# Designing a minibinder for ribosomal protein uS10

The target is small ribosomal subunit protein uS10 from Bacteria candidate phyla.

Target sequence: MTSKKLDYKIKLKSYDHALLDQASKEIVKVAKKSGANVSGPVPLPTRKTIYTVNRASNVDKKSREQFEIRIHKRMILVSKSTQQTMEALTRLDIAAGVEIEIKTYDN

Starting binder: DEELARQFRDFLRGLREIKKRVSPSIFRKLAEDNIEEFEEYKDREPSPRVKAIIERFIQKIIELAESQ

Here is the predicted structure of the unmutated complex.
């Protein structure tokens, strides 16, 4: 039986580092169990966003607060996967705070 | 920024490991996707020093995709 092999990148994003790590581990586990080759997770460089909050009332600059927000990103490459691998990944119960993007590669 | 440079070095290390395990055509497509993303990151960055750091690492990714 000749099955077509699929190669794809899974990009994970989250403000919560722990949720991201947990989701990454589940994805790797499921993909390996279904027989695919898994590379990663590889941490991606991320932009740190700093928000400066000035009170609208007459408080001077010394009362400014800064918030640091960083979207953490991981990349996982799944190669030699089958349709079974993709179906297993779609059934995963991923935490709501983790965004998943999948891009498939032809050939 | 030293933190960003470290993040890029870690990313390059991971990318080199992937290169060993996948076909050249898949690796090239993966590299092109990342280059496009980091070009956008560079374009949004106001600091010339940080832009130069990003550009340097983009060139390293290009070289990695063109080797072999």
């Amino acid at each position: 039986m000749t099955s077509k092999k699929l190669d794809y990148k899974i990009k994970l994003k989250s403000y919560d580092h722990a949720l991201l790590d947990q989701a990454s581990k589940e994805i790797v586990k499921v993909a390996k169990k279904s027989g695919a080759n898994v590379s990663g997770p590889v941490p991606l460089p991320t932009r740190k966003t700093i928000y400066t909050v000035n009170r609208a009332s007459n408080v001077d600059k010394k009362s400014r607060e800064q918030f640091e927000i960083r979207i953490h990103k991981r990349m996982i490459l799944v190669s030699k996967s089958t349709q079974q691998t993709m179906e297993a990944l779609t059934r995963l119960d991923i935490a709501a705070g983790v965004e998943i993007e999948i891009k498939t590669y032809d050939n | 920024d030293e933190e960003l440079a470290r993040q890029f070095r870690d990313f390059l290390r991971g990318l080199r490991e992937i290169k060993k395990r996948v076909s050249p055509s898949i690796f090239r497509k993966l590299a092109e996707d990342n280059i496009e993303e980091f070009e956008e990151y560079k374009d949004r960055e106001p600091s010339p020093r940080v832009k130069a750091i990003i550009e340097r690492f983009i060139q390293k990714i290009i070289e990695l995709a063109e080797s072999q």

All structures and outcomes here are computed predictions, untested by experiment.

## The strands around target M75 and L77

Problem: Binder I18 touches target S39, while binder I26, L30 and D33 surround target Y105, with D33 forming salt bridges to target K9 and K103. Does I18V+I26R+L30M+D33Q gain affinity?

Solution: No, predicted affinity drops sharply, and the starting binder remains the baseline. The mutant cannot be placed reliably on the target. Losing the salt bridges may contribute, but no single substitution can be blamed.

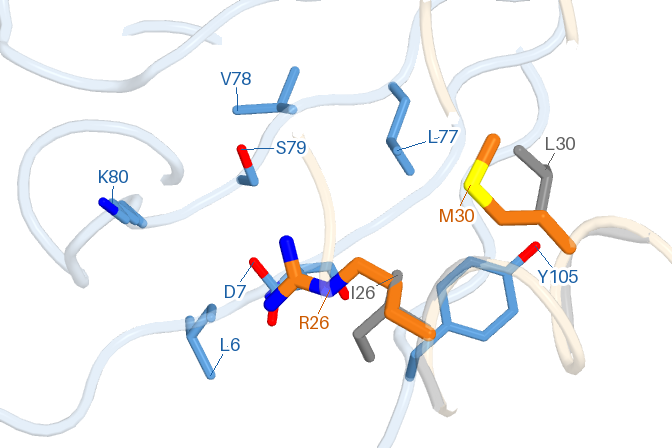
I26R+L30M laid onto the baseline pose, with old side chains gray, new ones orange, and target residues including D7, L77 and Y105 blue. Each close-up shows one of several predicted models, with close polar atoms joined by dashes; a bond that most other predictions lack is treated as absent in the text.

Problem: In the binder, loop residue V22 rests against target L77, and S25 grazes target N107. Is V22M+S25Y tolerated without loss of affinity?

Solution: Yes, with predicted affinity about unchanged, so the baseline stays. Methionine keeps the L77 contact and tyrosine only brushes target D106, suggesting that the extra bulk buries little.

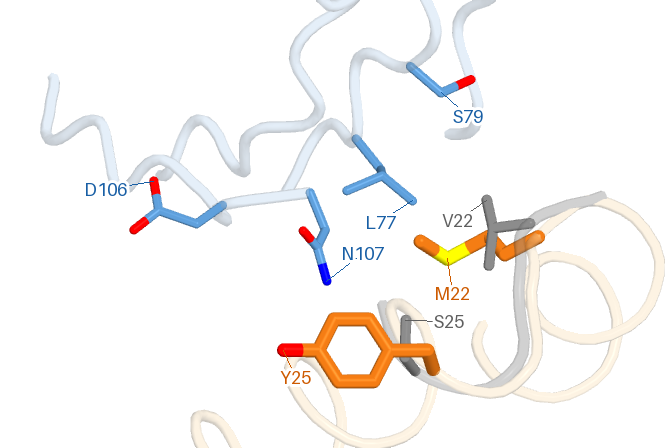
V22M+S25Y beside target L77, S79, D106 and N107.

Problem: On binder helix 1, D10 has no lasting partner, while F11 covers target V42, L44 and P45. Does D10A+F11T enhance affinity over the baseline?

Solution: Yes, predicted affinity is enhanced, and this becomes the baseline. Alanine grazes target P43, and threonine hydrogen-bonds to that proline's backbone. Binder L15 and N34 now reach target M75, perhaps because removing the ring lets the helices settle closer.

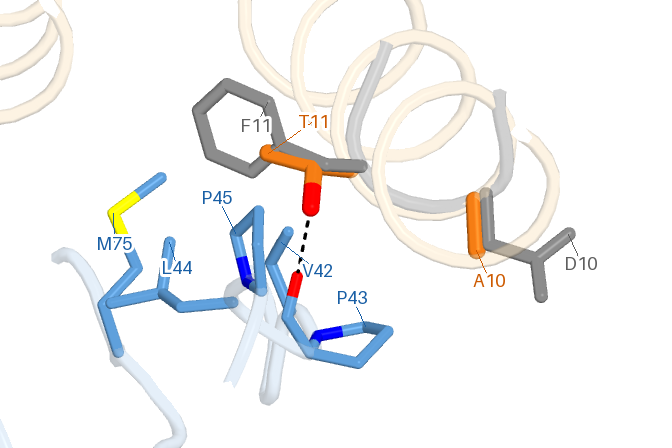
D10A+F11T with target V42, P43, L44, P45 and M75.

Problem: Binder G14 skims target V42. On binder helix 2, I26 meets target D7, K29 meets target Y105 and D106, and L30 meets target K9, M75 and Y105. How does G14A+I26L+K29R+L30F bind compared with the baseline?

Solution: It is predicted to bind far more tightly and is carried forward. Alanine sits against target V42, leucine adds target L77 and Y105, and arginine preserves lysine's contacts. Phenylalanine spans target K9, V42, M75, I76 and L77. Together they probably cover this largely nonpolar surface more fully.

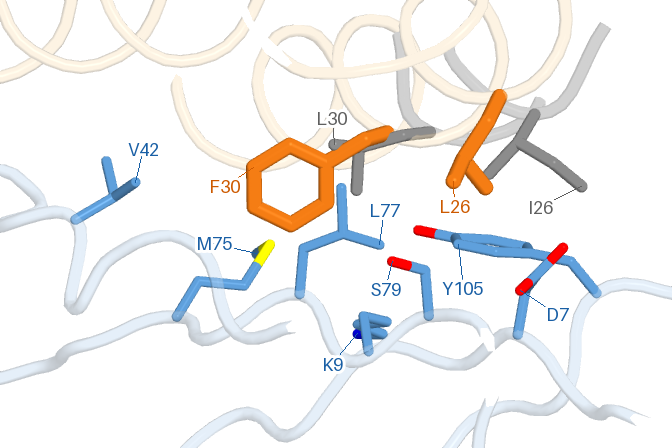
I26L+L30F against target D7, K9, V42, M75, L77 and Y105.

## The stretch from target S39 to R47

Problem: Binder Q7 touches target P45 and hydrogen-bonds to the T46 backbone, while binder E2 and R21 currently lack steady partners. Would you say E2A+Q7E+R21Q binds more tightly or more loosely?

Solution: More tightly, by prediction, making it the new baseline. Glutamate keeps the old contacts and adds a hydrogen bond to the target T46 side chain, while glutamine bonds to target S39. Pairing these hydroxyl groups may explain the gain.

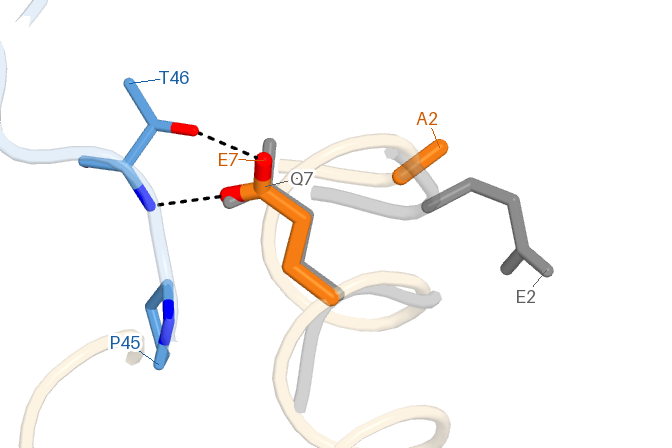
E2A+Q7E, shown with target P45 and T46.

Problem: Binder L4 makes no steady contact, I18 touches target S39, and R29 touches target Y105. Binder Y41 meets target P45 and hydrogen-bonds to the T46 backbone. What happens to binding with L4A+I18V+R29L+Y41F?

Solution: It is expected to stay put, and the baseline is kept. Valine and leucine retain the old partners. Phenylalanine lies along target P45, T46 and R47, which may offset the missing hydrogen bond.

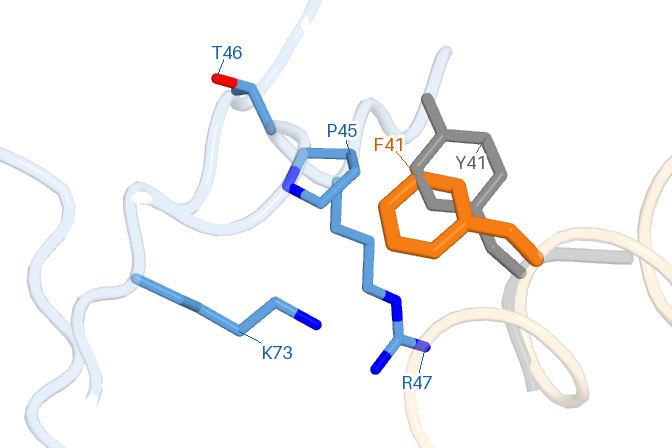
Y41F near target P45, T46, R47 and K73.

Problem: Binder A14 and I18 touch target V42 and S39, respectively. Binder E37 lies against target L44 and M75 and pairs with target K11 and K73. Does A14L+I18S+E37I gain affinity?

Solution: No, computed affinity falls steeply, and no dependable bound arrangement emerges. Leucine may crowd V42, serine offers less packing surface, and isoleucine cannot balance the lysines' charge. Any of these could matter.

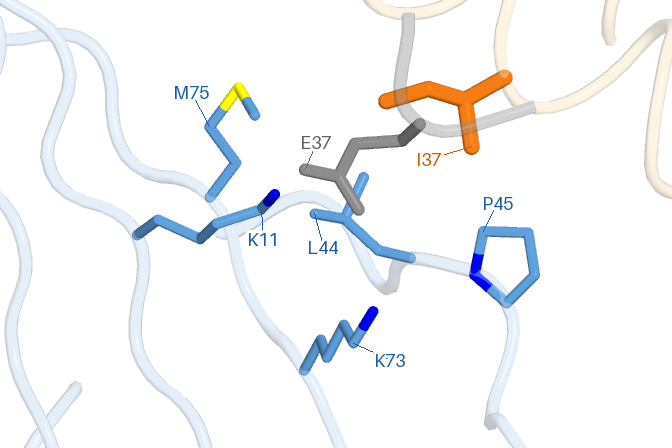
E37I with target K11, L44, P45, K73 and M75.

Problem: Binder I18 rests on target S39, Y41 meets target P45 and T46, and Q59, on binder helix 3, has no steady partner. Is I18V+Y41F+Q59R tolerated?

Solution: No, predicted affinity is reduced. Valine keeps S39 and arginine finds no partner, but phenylalanine now touches only P45, from which binder E7 slips away. The lost tyrosine hydrogen bond may go uncompensated here.

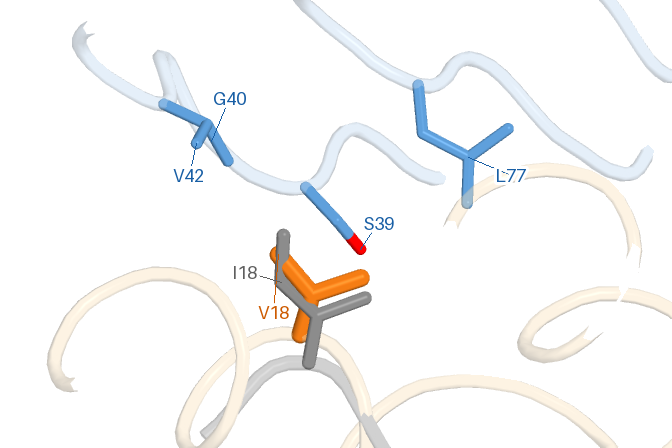
I18V beside target S39, G40, V42 and L77.

## Target lysines and the P45 loop

Problem: Binder D33 pairs with target K103 and hydrogen-bonds to target Y105. Binder N34 grazes target M75, while binder F38 and Y41 touch target P45. Does D33I+N34L+F38L+Y41S show enhanced affinity?

Solution: No, modelled affinity is greatly diminished. Isoleucine touches target K9, M75 and Y105, the leucines meet M75 and P45, and serine scarcely reaches target R47. Nonpolar contact apparently fails to replace the polar bonds of binder D33 and Y41.

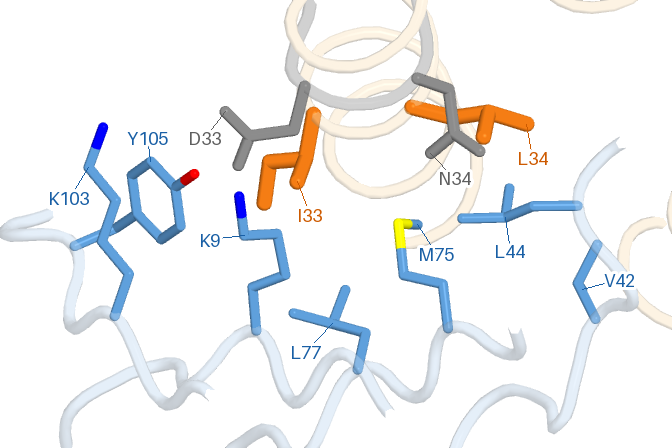
D33I+N34L among target K9, M75, K103 and Y105.

Problem: Binder F8 leans on target P45, and binder K42 has no lasting contact. How does F8R+K42L compare with the baseline?

Solution: It is predicted to bind far more weakly. Neither new side chain engages the target, binder E7 loses P45, and binder D33 stops packing against target K103. Aromatic rings stack well on proline, so removing this one plausibly loosens the interface.

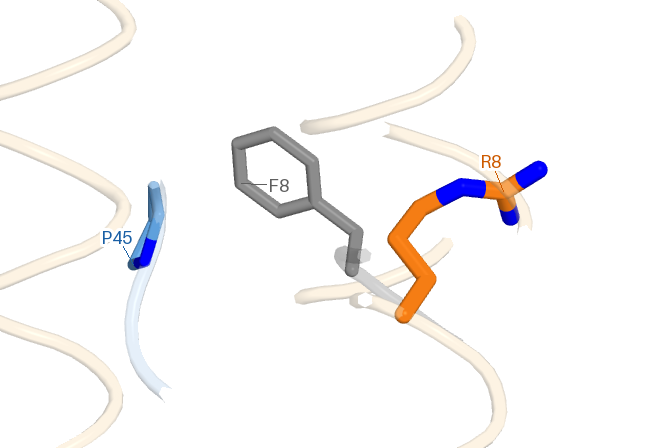
F8R with target P45.

Problem: Binder Y41 contacts target P45 and T46, whereas Q59 and E66 on binder helix 3 have no steady partners. Would you expect Y41F+Q59R+E66L to bind more tightly or more loosely?

Solution: More loosely, according to the prediction. The helix 3 positions remain unengaged, phenylalanine holds only P45, and binder E7 again loses that proline. The missing hydroxyl is a reasonable suspect, though it is not tested alone.

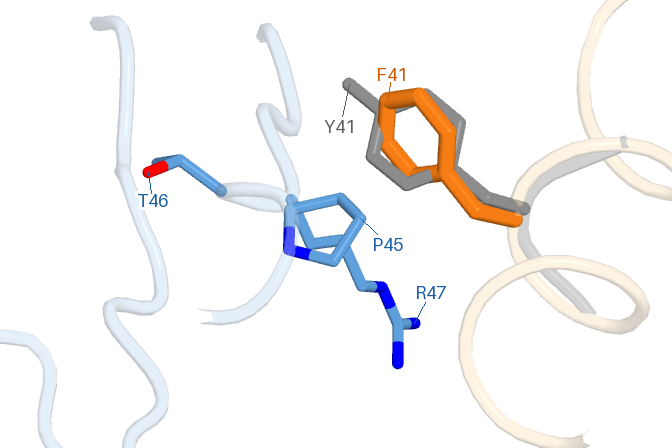
Y41F beside target P45, T46 and R47.

Problem: Binder T11 hydrogen-bonds to the target P43 backbone, and binder L26 and F30 both reach target L77 and Y105. What happens to binding with T11F+L26I+F30L?

Solution: It is expected to go down a long way. Phenylalanine covers target V42, L44, P45 and M75, but the P43 bond disappears, and binder positions 22, 26 and 30 all leave L77. Uncovering that hydrophobic side chain probably contributes.

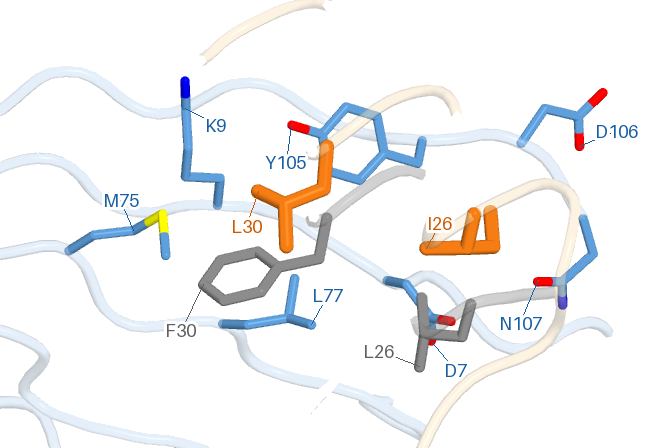
L26I+F30L with target D7, K9, M75, L77 and Y105.

Problem: Binder F8 and Y41 share target P45, and binder I18 touches target S39. Is F8R+I18V+Y41F a gain-of-affinity combination?

Solution: No, it reduces predicted affinity. Valine and phenylalanine keep S39 and P45, but arginine makes no steady contact. Binder E7 loses both P45 and its bond to the target T46 backbone, suggesting a poorer fit along this loop.

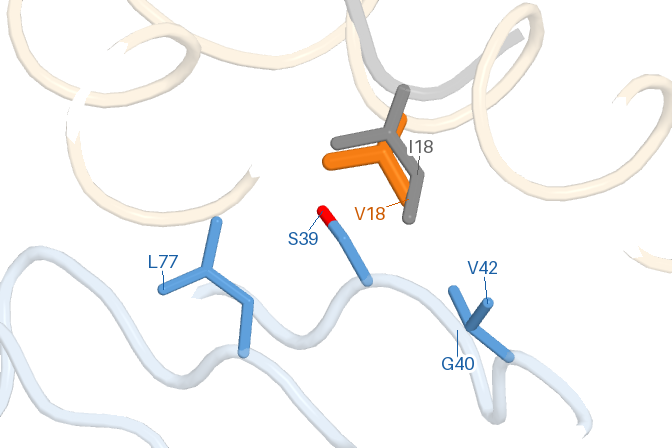
I18V near target S39, G40, V42 and L77.

## The flanks at target Y105 and T46

Problem: Binder E3 pairs with target K48, A10 brushes target P43, and D33 bonds to target K103 and Y105. Is E3D+A10L+D33L tolerated without loss of affinity?

Solution: No, the predicted loss is large. Binder D3 pairs with target R70, and L10 still only brushes P43. Binder L33 touches target K9, M75, L77 and Y105 without aspartate's polar bonds, again suggesting that this lysine-flanked site prefers an acid.

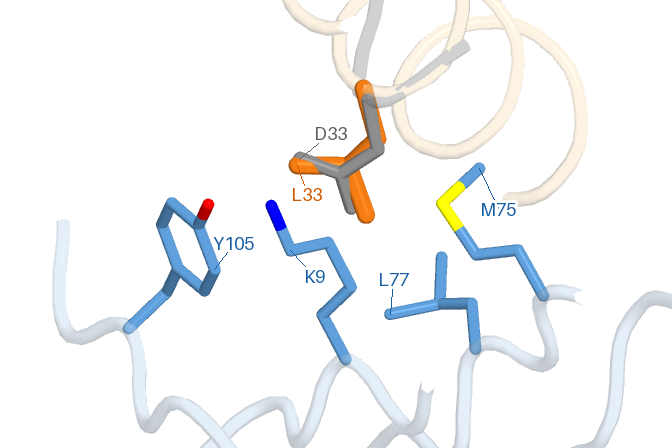
D33L with target K9, M75, L77 and Y105, the old binder laid onto the new pose.

Problem: Binder E3 and E40 form salt bridges with target K48 and R47, while binder A14 and R29 touch target V42 and Y105, respectively. Does E3Y+A14E+R29F+E40Q enhance affinity?

Solution: No, computed affinity is much diminished. Tyrosine hydrogen-bonds to target T46, and phenylalanine spreads over target K9, K103, T104 and Y105. However, both salt bridges vanish and glutamate brings a charge against nonpolar V42, costs that may outweigh the added contacts.

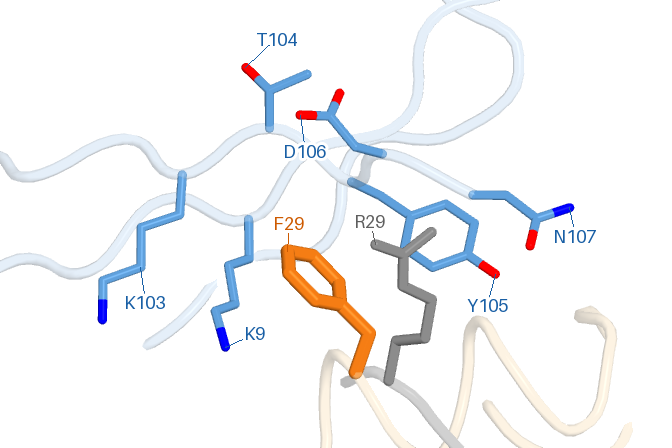
R29F against target K9, K103, T104 and Y105.

Problem: Binder F8 and Y41 both touch target P45, with Y41 also bonding to the target T46 backbone. How does F8R+Y41F bind relative to the baseline?

Solution: It is predicted to bind more weakly. Arginine has no steady partner, phenylalanine retains only P45, and binder E7 loses that proline. Removing a ring and a hydrogen bond from the same loop's surroundings likely explains the decline.

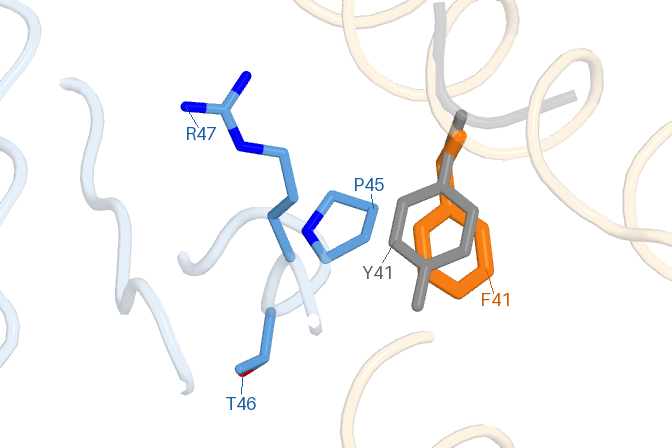
Y41F with target P45, T46 and R47.

## The whole interface

The best design carries D10A+F11T, G14A+I26L+K29R+L30F and E2A+Q7E+R21Q, and is predicted to bind far better than the starting binder.

Final binder: DAELAREFRATLRALREIKKQVSPSLFRRFAEDNIEEFEEYKDREPSPRVKAIIERFIQKIIELAESQ

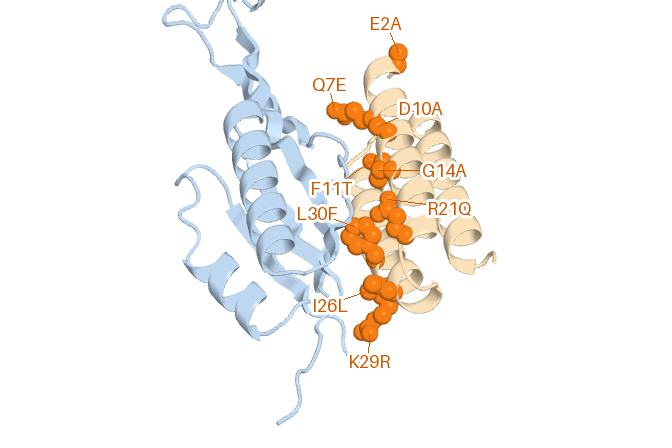
The final complex, with the target pale blue, the binder pale orange, and side chains that differ from the start as orange spheres.

The predictions favor hydrophobic coverage of target V42, M75 and L77, supplied by the binder's aromatic F30, aliphatic L26 and V22, and small A14. Beside that patch they favor acids: binder D33 for target K103 and Y105, and binder E37 for target K11 and K73.

Around target P45, they favor rings at binder positions 8, 38 and 41. Hydrogen bonds complete this side, from binder E7 and Y41 to target T46, binder T11 to target P43, and binder Q21 to target S39.

The changes to avoid appear to be removing the acid at binder position 33 or 37, placing arginine at 8, enlarging A14, and restoring the starting residues at 11, 26 and 30 together. No mutant containing Y41F improves on the baseline. Because every mutant combines substitutions, each of these positional preferences remains an inference.